The binder covered a surface of strands and adjoining loops on a FaeA-like family protein from Salmonella enterica. Valines and a proline gave much of this surface a hydrophobic character, while several charged side chains and exposed loop backbone offered polar partners. The binder was a nanobody (VHH) of 122 residues.

Target sequence: MTSEQADIRRPEAGNIVAFMRTRVAAEGPVVFRSREIADATGLTIYQVHFWLMSLRTAGVVEKVNAGRGRPGVWVLK

Starting nanobody sequence: EVQLLESGGGEVQPGGSLRLSCAASGSTANTILDSWYRQAPGKQREWVSTIYSSGRIKYAESVKGRFTISRDNAKNTLYLQMSSLRAEDTAVYYCARATLIDPNSDRVRVYWGQGTLVTVKP

Co-folded model of the target and the binder:
Amino acid sequence: MTSEQADIRRPEAGNIVAFMRTRVAAEGPVVFRSREIADATGLTIYQVHFWLMSLRTAGVVEKVNAGRGRPGVWVLK
Amino acid sequence: EVQLLESGGGEVQPGGSLRLSCAASGSTANTILDSWYRQAPGKQREWVSTIYSSGRIKYAESVKGRFTISRDNAKNTLYLQMSSLRAEDTAVYYCARATLIDPNSDRVRVYWGQGTLVTVKP
């Protein structure tokens, strides 16, 4: 099992990836804000940040804005 | 502010080739990705290809192996090399650029060109 597959099996991380993949399939690669992901998944902004950072480490997403402590802007890899 | 202008469209025979250009003017700062989309008469706009600021590239399945996206950063110009063209490729082609307002922002702006028509003759 790859690191990517292991992270996606977590319920919260899986919901984020499913949302992002559905949007990309419909619209092509789009840029996601953390608040948008939180709204779509029902997670808090803090949960979204935590799981997106985990998914970034796993190579599933990329954070495209700088700024420690700022809400992230993300793309699916 | 960014302005995008497509060019290179025209008429071509099936199996032919065209190269589209998208000249960008204004700031190149904080670019996230550049994309090509197309819209055929009576249909919804369809994603074609994307190149990220990192250089990573993705294609829609319908164009893989036939179209090549590239970017010349010195000229601030995006390209789409189209080959093996088919009737179903007939559309107005648009380029789009997604940017951050500044490097630390969570605000994104998307800029669109006005389009260039590609017609593949029956």

Residues are numbered sequentially along each chain, without an antibody numbering scheme. In the starting design, CDR1 lay against target V31 and V64, and CDR2 met target P29, E62, V75 and K77. The framework touched target E27 to P29 and K77. CDR3 reached target V31, R33, P71, V73 and the loop from N65 to G67.

All structures and outcomes here were computed, so experiments might show different effects on binding. Each variant carried one nanobody mutation and was compared with the working design, meaning the best design up to that point.

## Variant 1: S105I

S105I, in CDR3, was predicted to destabilize the complex severely and was dropped. S105 had made a hydrogen bond through its backbone to target N65, and the variant could not be placed reliably on the target. Isoleucine retains the same backbone groups, so the trouble may have been a bulky, branched side chain disturbing the shape of the loop.

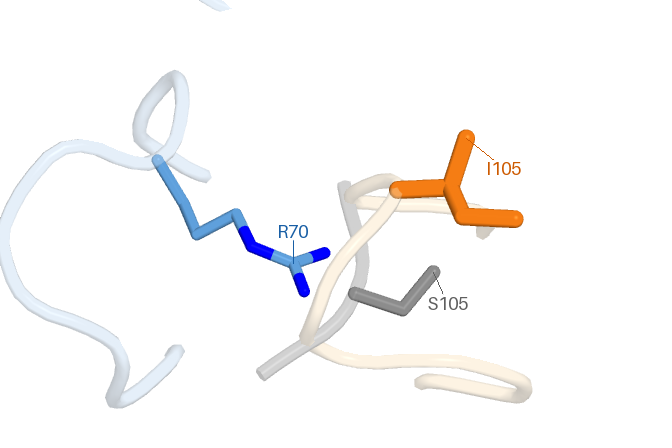
S105I is laid onto the earlier design's pose near target R70, with the old side chain in gray, the new one in orange and the target residue in blue. In every panel, a dashed line is a polar contact in that particular model; the text follows the consensus of the predictions, so the two can differ.

## Variant 2: Y52P

The CDR2 mutation Y52P was expected to reduce affinity and was not kept. The tyrosine had rested against target P29 and V75, whereas the proline variant had no dependable binding geometry. Proline removes the aromatic surface and also restricts the backbone, and either change could have unsettled CDR2.

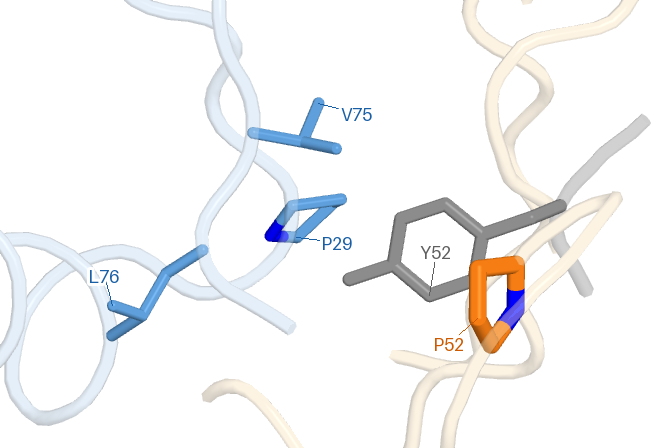
Y52P is shown with target P29, V75 and L76.

## Variant 3: T50W

A large loss of affinity was expected from T50W, also in CDR2, so threonine stayed. T50 had sat against target P29, which binder W47 and Y52 also touched. The variant's placement was uncertain, but tryptophan was plausibly too large for a space already shared with two aromatic neighbours.

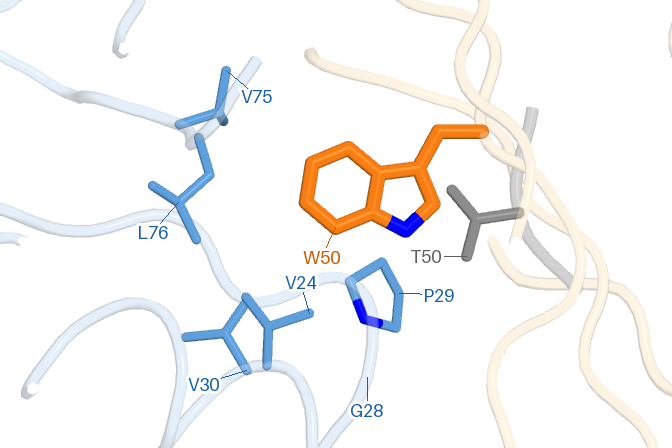
T50W appears with nearby target residues, including G28, P29, V30 and V75.

## Variant 4: N104D

N104D, in CDR3, left the predicted stability of the complex about the same and was not adopted. Asparagine had touched target G67 and hydrogen-bonded to its backbone. Aspartate instead lay against target R70 and bonded to it through the binder's backbone. One set of loop contacts apparently compensated for the other.

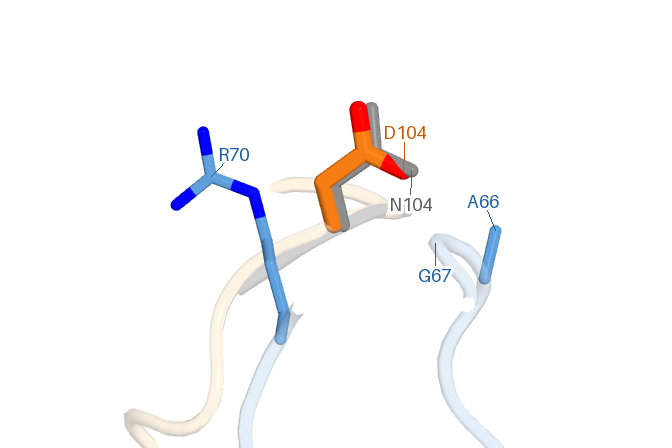
N104D is shown beside target A66, G67 and R70.

## Variant 5: D106F

The CDR3 mutation D106F was predicted to destabilize the complex greatly and was discarded. D106 had formed both a salt bridge and a backbone hydrogen bond with target R33, while also touching target P71. No trustworthy pose emerged with phenylalanine. Its large, neutral ring cannot supply the negative charge that had paired with the arginine, which probably contributed to the loss.

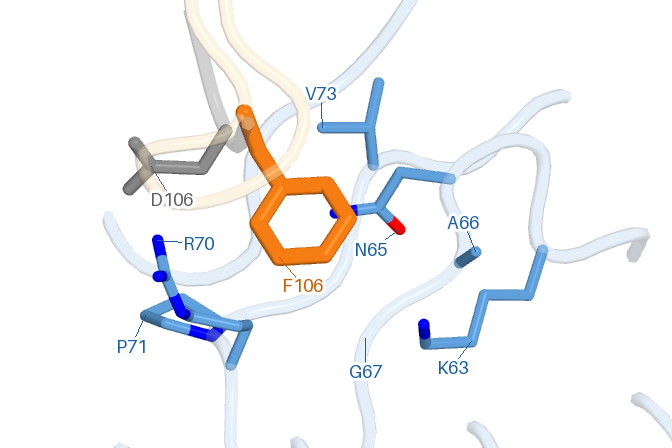
D106F is laid onto the earlier design's pose among target residues including N65, R70, P71 and V73.

## Variant 6: L100H

With L100H in CDR3, affinity was expected to fall sharply, and the working design kept its leucine. That side chain had fitted against target N65 and V73. The histidine variant gave no reliable arrangement to inspect, but a flat, polar ring may be a poor substitute for an aliphatic group beside a valine.

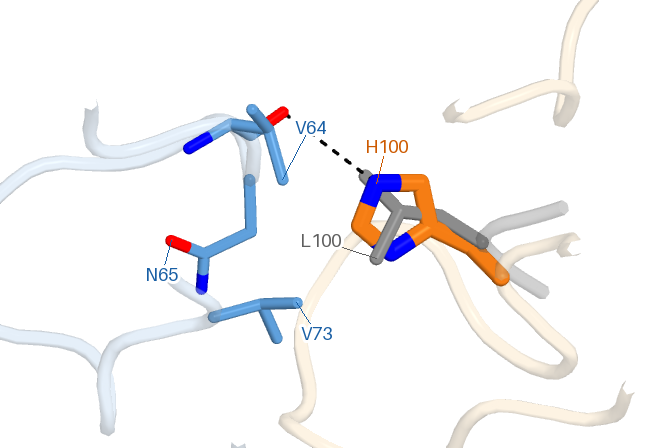
L100H is shown with target V64, N65 and V73.

## Variant 7: D106Y

D106Y was expected to reduce affinity greatly and was set aside. Where aspartate had engaged target R33 and P71, tyrosine left the binding geometry unresolved. Its hydroxyl can form hydrogen bonds but normally carries no charge. The two aromatic replacements together suggested that this CDR3 position tolerated added bulk or lost charge poorly.

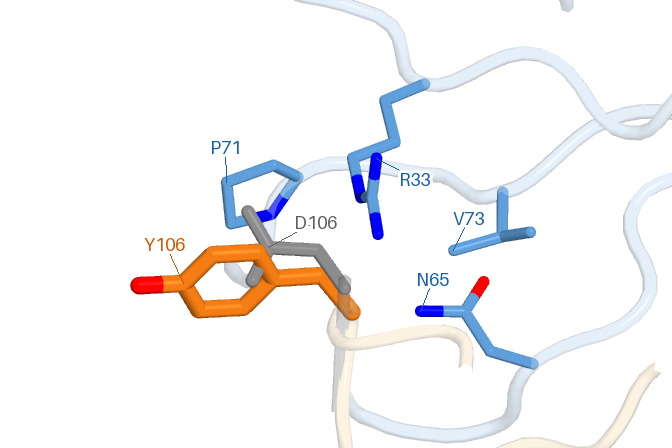
D106Y appears with target R33, N65, P71 and V73.

## Variant 8: D106E

D106E was predicted to destabilize the complex, so aspartate remained. Glutamate still touched target P71, but both the salt bridge and the backbone hydrogen bond to target R33 disappeared. Negative charge alone was therefore not enough. The extra methylene probably put the carboxylate out of position, although the penalty was smaller than with either aromatic residue.

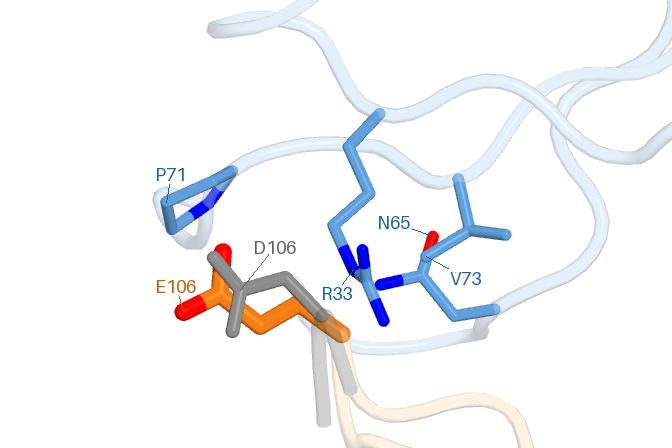
D106E is shown among target R33, N65, P71 and V73.

## Variant 9: T99V

Reduced affinity was expected for T99V in CDR3, and it was not carried forward. Neither residue made a consistent contact with the target, so the contacts did not explain the result. Valine is close to threonine in shape but lacks its hydroxyl, which may have helped to organize the loop from within.

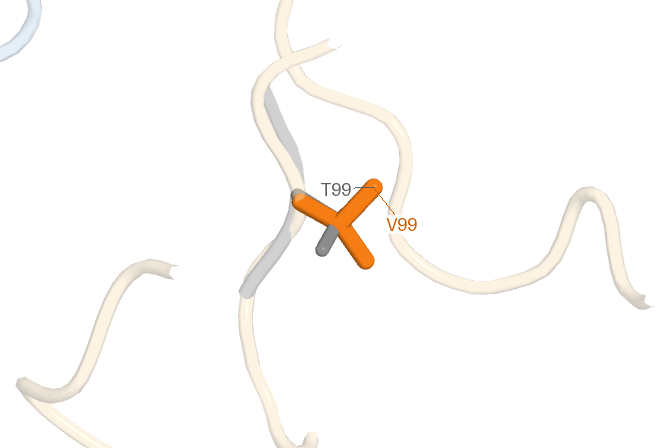
T99V is shown with no target residue close enough to draw.

## Variant 10: Y52L

Y52L was expected to leave affinity essentially unchanged, and tyrosine was retained. Leucine kept the contact with target V75 but gave up the one with target P29. Elsewhere, binder K58 gained a hydrogen bond to the backbone of target L76, while binder R56 lost its salt bridge with target E62. These changes may have balanced out. An aromatic ring seemed dispensable here, which suggested that the earlier proline had suffered from its backbone constraint or short reach.

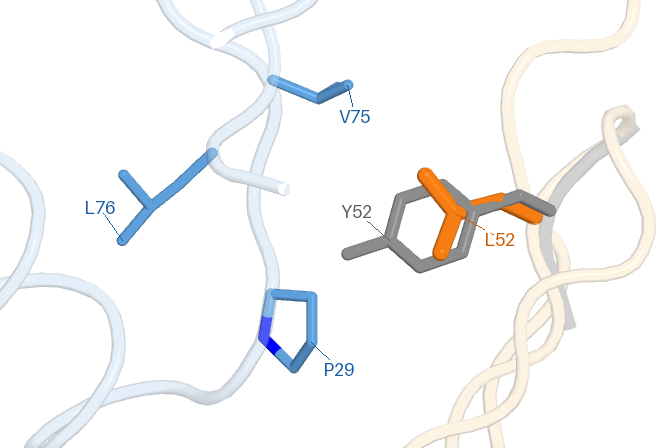
Y52L appears beside target P29, V75 and L76.

## Variant 11: V108L

Strong destabilization of the complex was predicted for V108L in CDR3, which was rejected. Valine had nestled against target V31 and V73, and with leucine no convincing pose was found. Both side chains are hydrophobic, so shape was the likely cause. Leucine is longer and branches farther from the backbone, which may not have suited such a close fit.

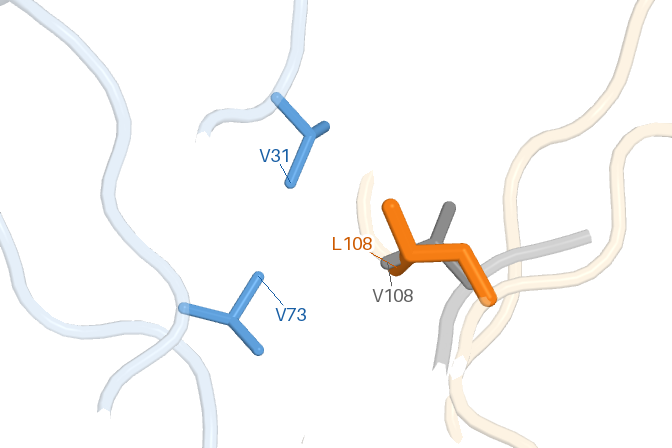
V108L is shown with target V31 and V73.

## Variant 12: D34M

D34M, in CDR1, was predicted to stabilize the complex, and this variant became the working design. Neither aspartate nor methionine maintained a contact with the target, so any explanation was indirect. Position 34 follows binder I32 and L33, both of which lay against target V31. Replacing a charge with a flexible, nonpolar side chain may have improved the nanobody's own packing near those residues.

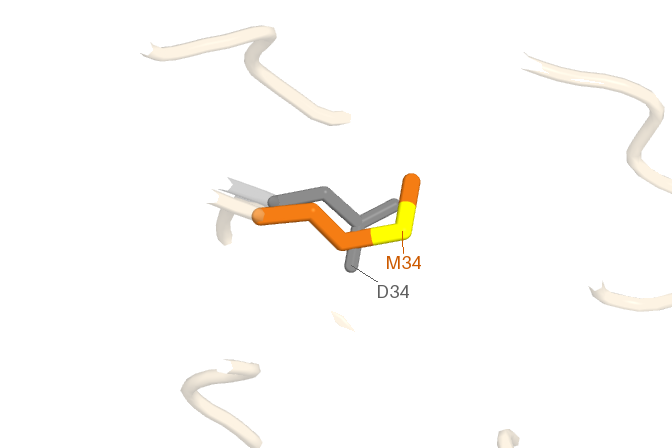
D34M is shown without target residues, as none lies near enough to draw.

## Variant 13: V110R

Added on top of D34M, the CDR3 mutation V110R was expected to enhance affinity and was kept. Valine had made no lasting target contact, and arginine only grazed target V30. The backbone hydrogen bond from binder D106 to target R33, seen in the starting design, was also regained relative to the D34M design. The benefit may have come partly from how CDR3 settled, since the arginine itself formed no salt bridge with the target.

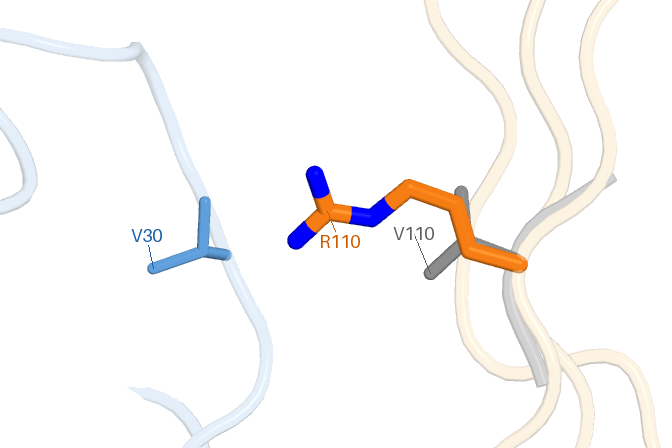
V110R appears near target V30.

## Variant 14: A98F

A more stable complex was predicted with A98F in CDR3, which joined D34M and V110R in the working design. Alanine had scarcely reached target V31, whereas phenylalanine lay against both V30 and V31. Binder V108 lost its own contact with target V31 in the process. The ring probably covered hydrophobic surface that alanine had left underused, and this appeared to outweigh the lost contact.

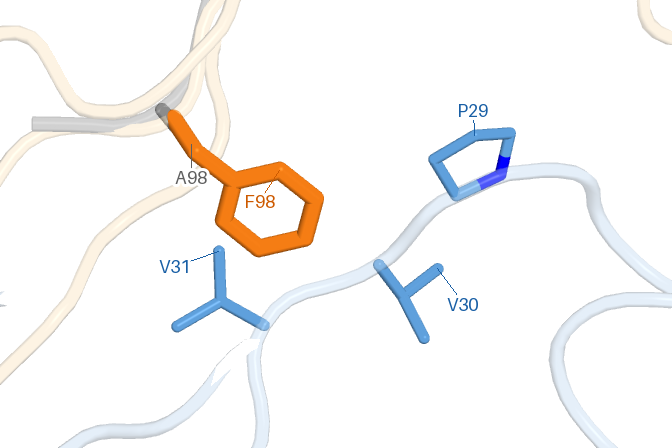
A98F is shown with target P29, V30 and V31.

## Variant 15: N30G

N30G, in CDR1, made no appreciable difference to predicted affinity and was not taken up. Position 30 had no persistent target contact with either residue. Elsewhere, binder L33 gained a contact with target P29, while binder L100 lost target V73 and binder N104 lost target G67. The asparagine side chain seemed to matter little, and these shifts had no clear net effect.

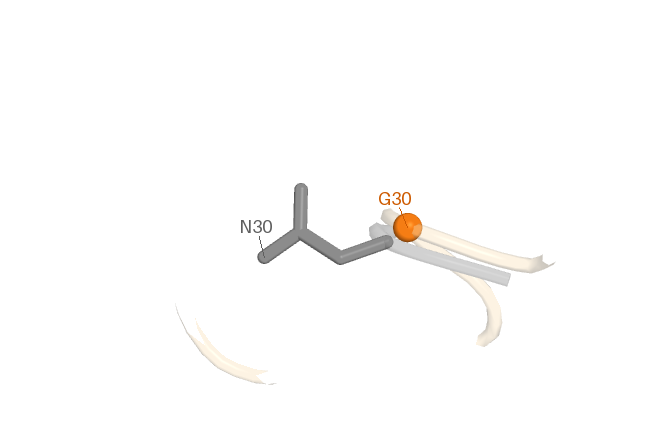
N30G is shown with no target residue within drawing range.

## Variant 16: L100N

L100N was expected to reduce affinity, so the working design stayed as it was. Leucine had packed against target N65 and V73, but asparagine only brushed N65. Binder N104 also lost its contact with target G67. Taken with the histidine variant, this suggested that position 100 needed a nonpolar side chain of about leucine's shape, even though one of its partners was polar.

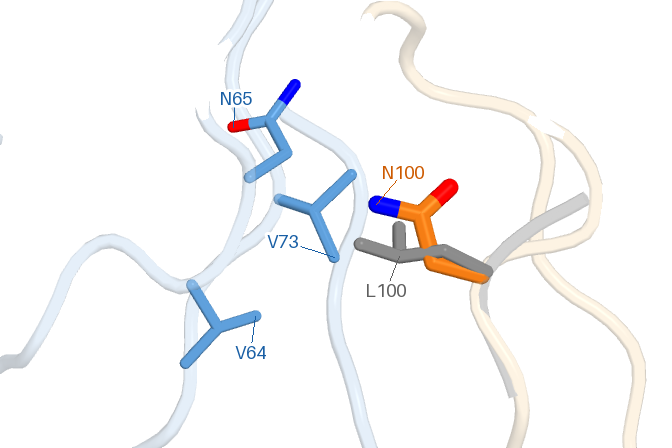
L100N appears with target V64, N65 and V73.

## Variant 17: F98V

F98V was predicted to destabilize the complex, and phenylalanine was retained. Valine still met target V31 but no longer reached V30. Binder V108 recovered its contact with target V31 while losing the one with V73. Both alanine and valine thus fared worse than phenylalanine, consistent with a need for enough hydrophobic bulk to span two target valines.

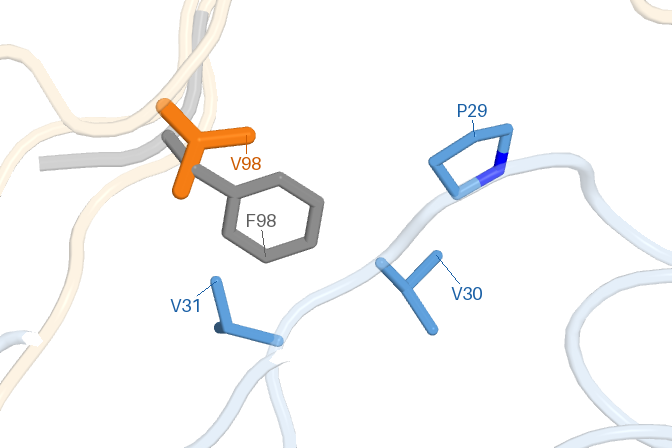
F98V is shown beside target P29, V30 and V31.

## Variant 18: N104D

Tried again in the updated working design, N104D was expected to have little effect on affinity and was left out. Asparagine had touched target G67, whereas aspartate touched target A66, and binder R56 lost its salt bridge with target E62. The contacts differed from those in variant 4, yet the outcome was similar, suggesting that this position could meet the target loop in more than one way.

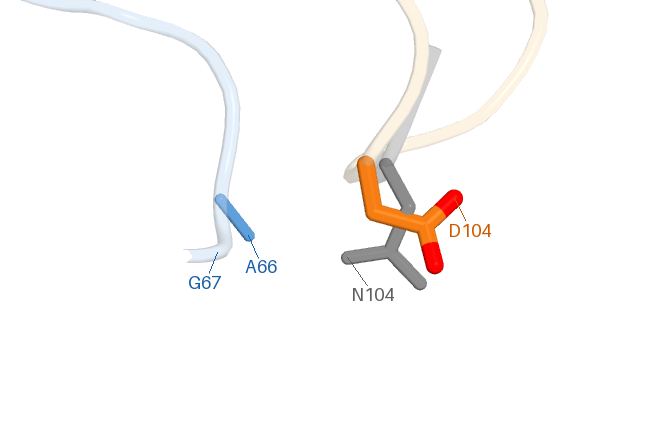
N104D is shown with target A66 and G67.

## The final design

The best design was variant 14, which carried D34M, V110R and A98F. Together these mutations were expected to enhance affinity greatly over the starting design, and the interface was modelled with confidence. Of the three new residues, only F98 made substantial contact with the target.

Final nanobody sequence: EVQLLESGGGEVQPGGSLRLSCAASGSTANTILMSWYRQAPGKQREWVSTIYSSGRIKYAESVKGRFTISRDNAKNTLYLQMSSLRAEDTAVYYCARFTLIDPNSDRVRRYWGQGTLVTVKP

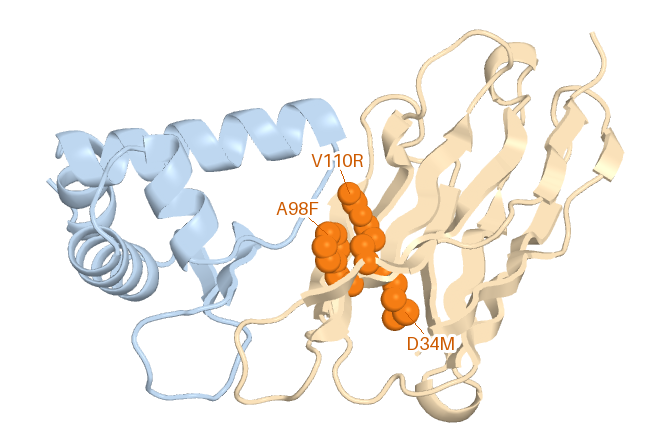
The whole final complex is shown with the target in pale blue, the binder in pale orange and the side chains that differ from the start as orange spheres.

## What this target wants from a binder

The predictions favored closely fitted hydrophobic side chains over the target's valines. On the binder, that meant a large ring at 98 for target V30 and V31, leucine at 100 for target N65 and V73, and a compact valine at 108 for target V73. Around target P29 and V75, they favored threonine over tryptophan at binder position 50 and accepted either tyrosine or leucine at 52. Binder I32, L33, Y37, W47, R56 and P103 also formed part of the interface, but were never varied.

The clearest polar preference was for aspartate at binder position 106, paired with target R33, where even glutamate fell short. Serine was preferred to isoleucine at 105, while 104 accepted asparagine or aspartate. Binder positions with little or no target contact also mattered, with methionine favored at 34, threonine at 99 and arginine at 110.

The predictions argued against extra bulk at binder positions 50, 105, 106 and 108, proline at 52, polar residues at 100 and small side chains at 98. Added hydrophobic bulk helped at 98, where the original residue had hardly reached the target, and tended to hurt where a residue was already in close contact.